Student: Which surface of the target does this binder cover? The target is an ankyrin repeat domain-containing protein from Pleosporaceae, and the binder is a 64-residue minibinder.

Target: MVVSPLFLEPVSCAPVETRLAAIRAALSEGFSPNELDRRPRGVGRPLDWAIEDGAAADYAHLKQNLPIVHLLLEAGADPRLPSRHPFGWSPIDSLEAWFKQYKIRPQDFPPEVLVLKSFYEKALEAMKRVADELDAKTQLAKEVAEAAREAQKEGSLFGRLKFW

Starting binder: SYLTKDEVRELLYETMGEMKDAGISEDDIYAFFYFMKKKAFEKGGRVTLEEFDEFTEEFLKEIQ

Tutor: It covers the target's loops around R41, D53 and F87, along with a largely helical stretch from A97 to E112, mostly using its own first two helices. All the structures and binding outcomes here are computed, not measured.

Student: Call the best design so far the parent. In helix 2, the binder's Y30 rests against the target's W89, A97 and Q101. How would Y30T change engagement?

Tutor: It greatly strengthens predicted engagement and gives us a new parent. T30 keeps only the W89 contact, while the binder's R9 gains a salt bridge to target E52 and its M16 meets target P86. The smaller side chain may let the binder settle more closely.

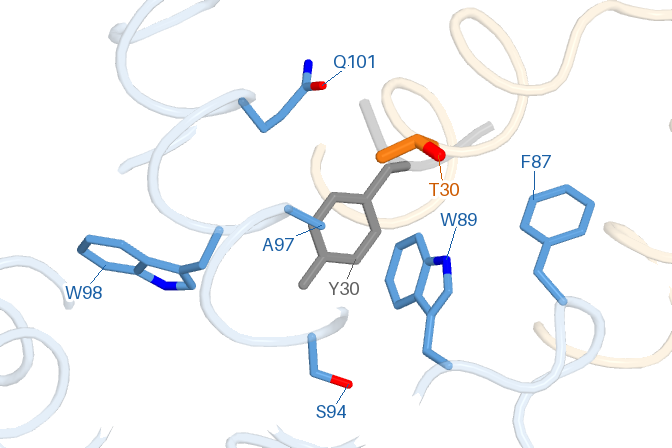
Y30T near W89, A97 and Q101, with the old side chain gray, the new one orange and target residues blue. Throughout, dashed lines are the polar contacts of just the one model drawn; the text counts only contacts that most of the models share.

Student: The binder's K38 lies against target D108 and P110, forming a salt bridge with D108. What would you anticipate from K38D?

Tutor: A steep decline in predicted binding, so K38 stays. The aspartate touches the same residues but puts a negative charge beside D108, probably turning attraction into repulsion. The salt bridge from binder E62 to target R105 also disappears.

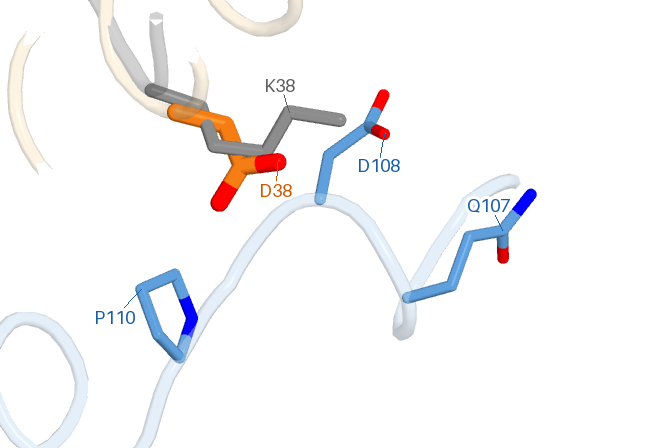
K38D beside the target's Q107, D108 and P110.

Student: In helix 1, R9 bridges to target E52, touches V43 and W49, and hydrogen-bonds to the R41 backbone, while K20 leans on target F87. With R9V and K20A, would binding get stronger?

Tutor: No, it is predicted to weaken sharply, and the parent stands. V9 only grazes the target, and A20 has no lasting contact. Both positions lose reach and charge, though this step cannot separate their costs.

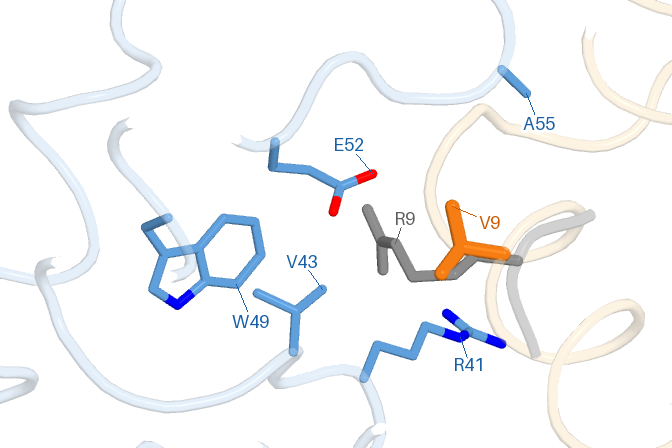
R9V with the target's R41, V43, W49 and E52.

Student: K37, in the binder's helix 2, forms a salt bridge with target D53. Should K37N be considered a downgrade?

Tutor: No, it is a predicted upgrade and joins the parent. N37 hydrogen-bonds to the backbone of target D53 and A55 and sits against G54. A short amide seems to suit this loop's exposed backbone better than a long, flexible lysine does.

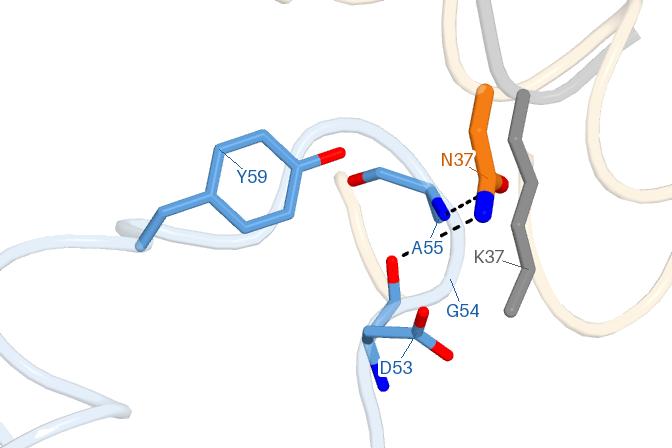
K37N beside the target's D53, G54 and A55.

Student: The binder's G17 in helix 1 has no stable contact, and its I29 in helix 2 touches target F87. Are G17L and I29V together likely to hurt?

Tutor: No, they are expected to help, and both carry forward. L17 reaches target P86, V29 keeps F87, and binder D27 gains a backbone hydrogen bond to target Q101. Leucine favors a helix more than glycine does, and valine may fit more easily, but neither can take the credit alone.

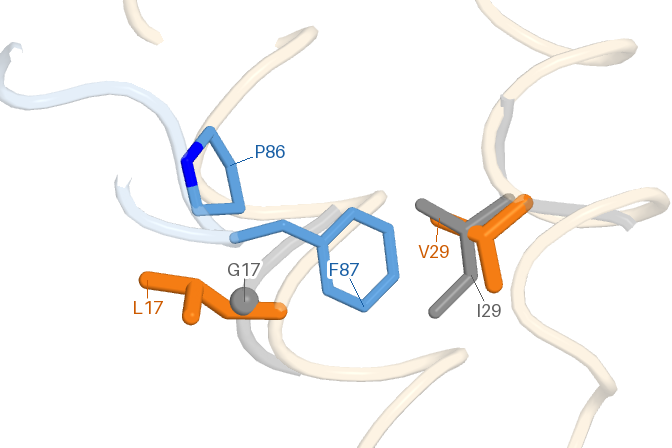
G17L and I29V with the target's P86 and F87.

Student: K5, early in the binder's helix 1, just brushes target A56 and D58. How would K5V change engagement?

Tutor: Modelled engagement is about the same, so the parent keeps K5. V5 only skims target A55, which suggests a peripheral position.

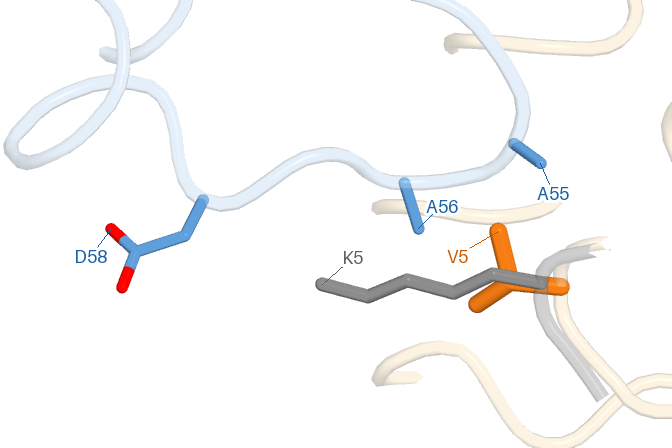
K5V near the target's A55, A56 and D58.

Student: The binder's F41 in helix 2 rests on target Y59 and E112. What would you expect from F41P?

Tutor: A decline in computed binding, so F41 stays. Proline makes no persistent contact, and although binder N37 picks up Y59, hydrogen bonds to target W89, Q101 and Q107 are lost. Removing the ring probably costs packing, and proline may also distort the helix.

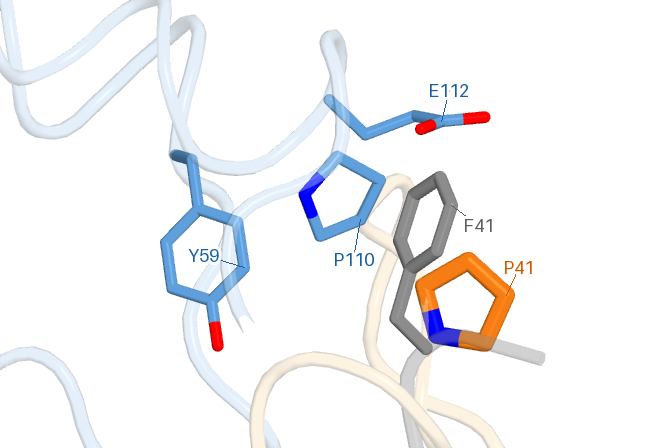
F41P with the target's Y59, P110 and E112.

Student: Also in helix 2, Y34 nestles against target W98, Q101 and F109, while N37 holds the backbone of target D53 and A55. Is Y34W with N37Y a downgrade?

Tutor: Yes, a large predicted one, and neither is kept. W34 retains the same partners. Y37 hydrogen-bonds to target D53 and Y59 and touches V113, but the asparagine's backbone bonds are gone, as is binder V8's contact with A55. Two larger side chains may crowd this region.

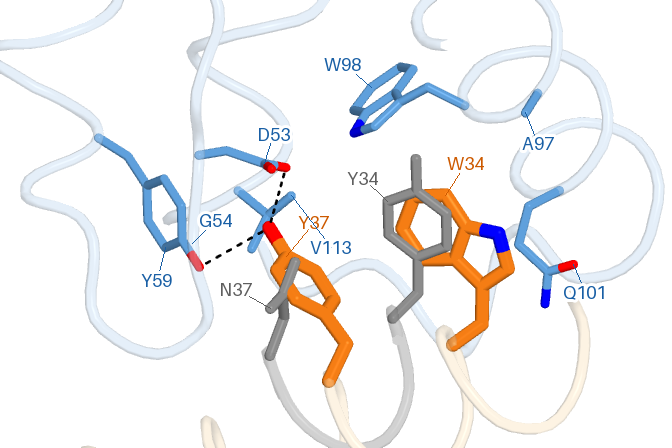
Y34W and N37Y among the target's D53, Y59, W98, Q101 and V113.

Student: Early in helix 2, the binder's E26 and V29 both touch target F87, and E26 hydrogen-bonds to W89. Would E26Y with V29D be a step down from the parent?

Tutor: Yes, a long way down in the predictions, so the parent holds. Neither new residue keeps hold of the target, and the binder shifts, losing other contacts with R41, P86 and F87. A charge facing the nonpolar F87 is a plausible cause, though the tyrosine may contribute.

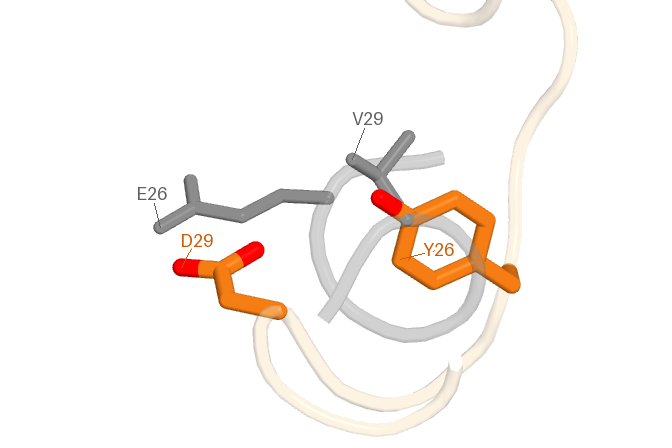
E26Y and V29D, with the old binder laid onto the new pose.

Student: The binder's V29 touches target F87, and its E62 in helix 3 pairs with target R105. Are V29F and E62D likely to hurt the interaction?

Tutor: Yes, they are predicted to hurt it badly, and both are dropped. F29 spreads over target H85, P86 and F87, but binder Y13 loses H85 and binder M16 loses P86. D62 no longer reaches R105. The ring may displace its neighbors while the shorter acid gives up a salt bridge.

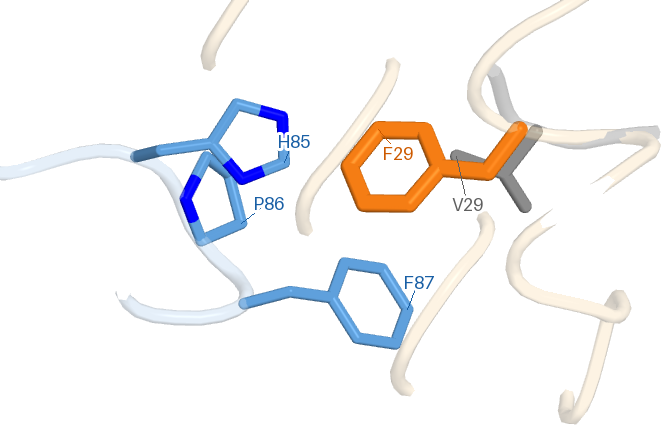
V29F against the target's H85, P86 and F87.

Student: The binder's Y34 contacts target W98, Q101 and F109, while its neighbor F35 merely grazes R105 and D108. How would Y34E with F35Y change engagement?

Tutor: It greatly weakens modelled engagement, leaving the parent in place. E34 loses W98 and brings a negative charge near target D53, while Y35 stays marginal. Lost packing and repulsion at position 34 look like the main cause.

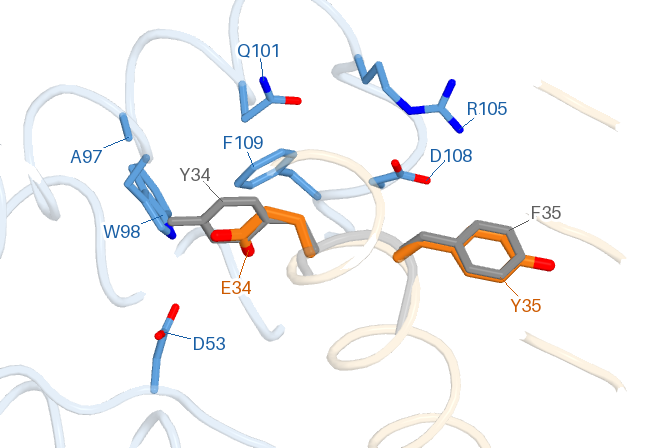
Y34E and F35Y near the target's D53, W98, R105 and F109.

Student: Back at binder V29, which leans on target F87, what would you anticipate from V29P alone?

Tutor: A large predicted decline, so valine stays. P29 still touches F87, but binder E26 loses its hydrogen bond to target W89, and helix 1's contacts rearrange. Proline lacks the backbone hydrogen a helix uses for bonding, so it probably disturbs helix 2.

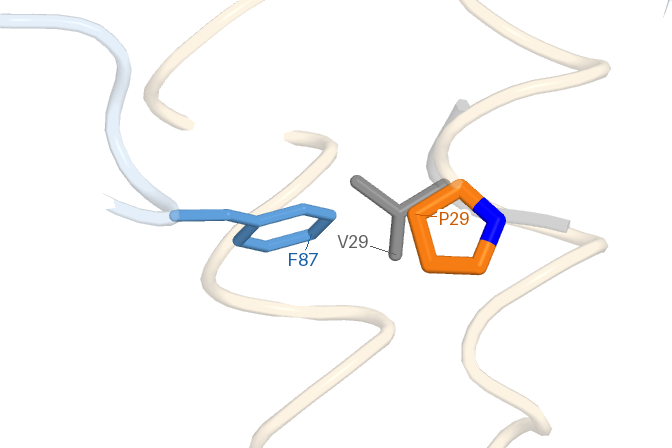
V29P beside the target's F87.

Student: If the binder carried only Y34M, replacing the ring that meets target W98, Q101 and F109, would binding get stronger?

Tutor: No, it is expected to weaken, and Y34 remains. Methionine touches the same residues, so the contacts alone don't explain the loss. A flat, rigid ring may fit this aromatic patch better than a flexible chain.

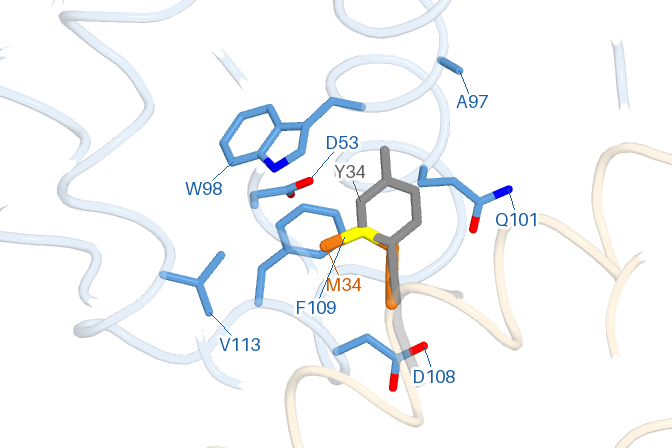
Y34M with the target's W98, Q101 and F109.

Student: The binder's E26 touches target F87 and hydrogen-bonds to W89. Should E26V count as a downgrade?

Tutor: No, it is predicted to be essentially a lateral move, and the parent is unchanged. V26 keeps F87 without the hydrogen bond, so that bond seems dispensable. This also points toward V29D as the trouble in the earlier pair, although tyrosine at 26 could behave differently from valine.

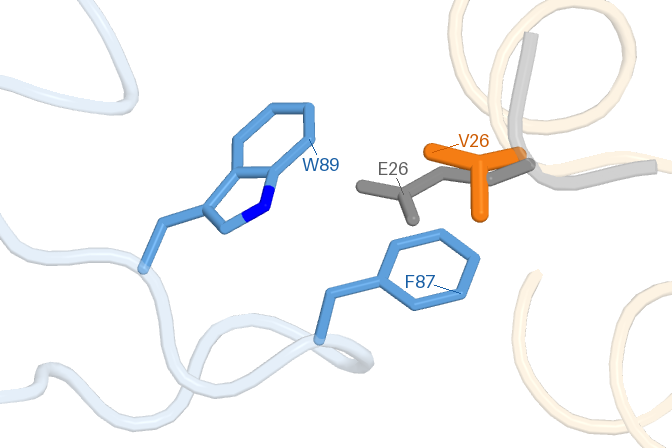
E26V near the target's F87 and W89.

Student: The binder's Y34 sits on target W98, Q101 and F109, and its F41 on Y59 and E112. Is Y34V with F41G likely to hurt?

Tutor: Yes, computed binding suffers greatly, so neither carries forward. V34 touches target Q101, D108 and F109 but misses W98, and G41 has no stable contact. Losing both rings probably strips much of helix 2's packing, in keeping with the single mutations at these positions.

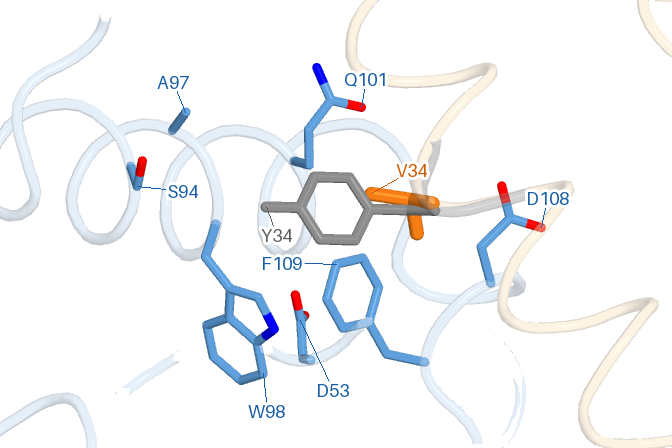
Y34V among the target's W98, Q101, D108 and F109.

Student: L17 in the binder's helix 1 rests on target P86. How would L17E change engagement?

Tutor: It leaves predicted engagement about the same, and L17 stays. E17 hardly reaches P86, but binder K20 now touches it, and binder Y13 gains a hydrogen bond to target E52. Those neighbors may compensate, or leucine's contact may matter little. Glutamate also favors a helix more than the original glycine does.

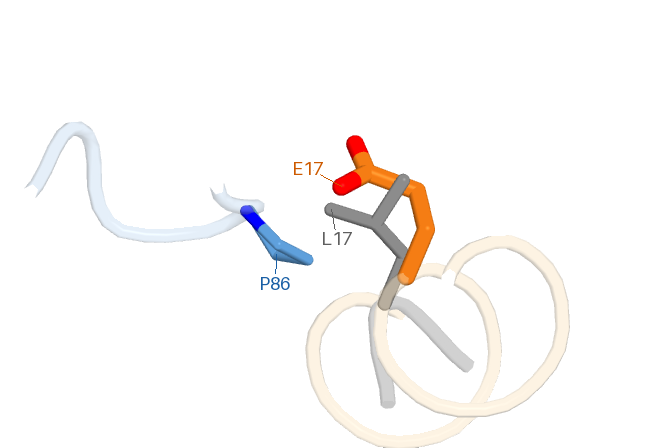
L17E beside the target's P86.

Student: The binder's E7, also in helix 1, makes only glancing contact with target R41. What would you expect from E7K?

Tutor: Essentially no change in modelled binding, so the parent keeps E7. K7 puts a positive charge near R41, but a flexible side chain at the rim can probably turn toward water.

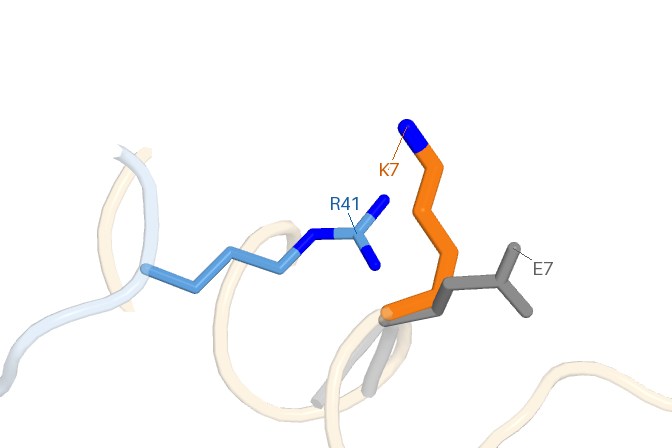
E7K near the target's R41.

Student: The binder's K5 brushes target A56 and D58, and its Y34 meets W98, Q101 and F109. Would K5L with Y34T strengthen binding?

Tutor: No, it is predicted to weaken instead, and neither is kept. L5 settles on target A55, while T34 touches D108 and F109 but loses W98 and Q101. Since the other mutation at position 5 makes little difference, the missing ring is the likelier cause.

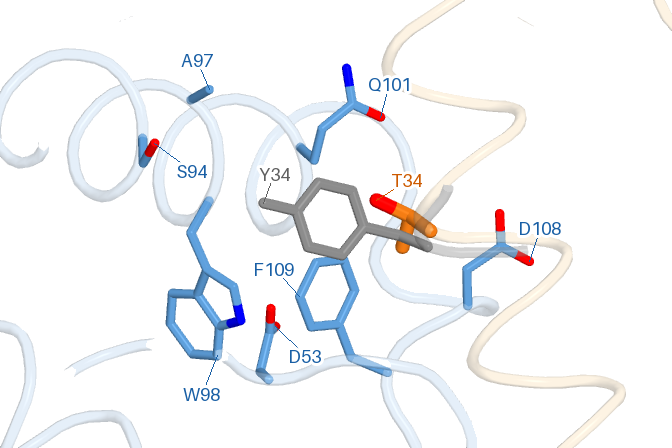
Y34T with the target's W98, Q101, D108 and F109.

Student: Which design comes out best overall?

Tutor: The one carrying G17L, I29V, Y30T and K37N. It is predicted to bind far better than the start, with a confidently modelled interface.

Its sequence is: SYLTKDEVRELLYETMLEMKDAGISEDDVTAFFYFMNKKAFEKGGRVTLEEFDEFTEEFLKEIQ

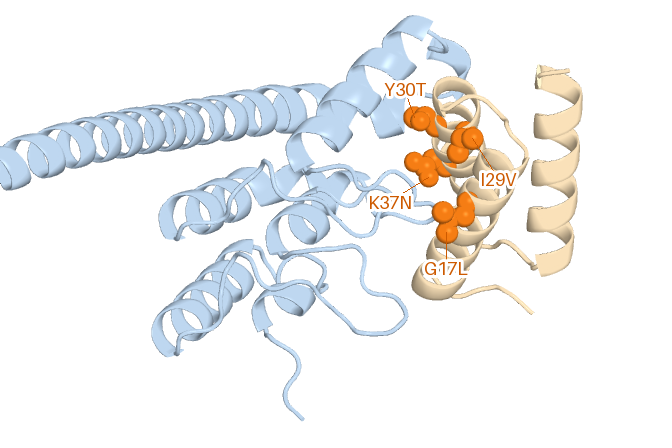
The whole final complex, with the target pale blue, the binder pale orange and side chains that differ from the start as orange spheres.

Student: So what does this target want from a binder?

Tutor: Along the binder's helix 2, the predictions favor aromatic rings at two sites: Y34 against target W98 and F109, and F41 against target Y59. They favor compact residues nearby, with threonine at 30 beside target W89, asparagine at 37 bonding to the D53 loop backbone, and a modest nonpolar residue such as valine at 29 facing F87. Helix 1 covers target H85 and P86 with Y13 and M16.

Long charged side chains appear to help where they meet an opposite charge. The clearest case is binder K38 near target D108. Binder R9 with target E52 and binder E62 with target R105 fit the pattern, though their evidence comes from paired mutations. Binder positions 5, 7, 17 and 26 tolerate the single substitutions tried.

The predictions disfavor proline in helix 2, acid at 38 and loss of either ring. Judging from paired mutations, they also argue against acid at 29 or 34 and extra bulk at 29 or 37.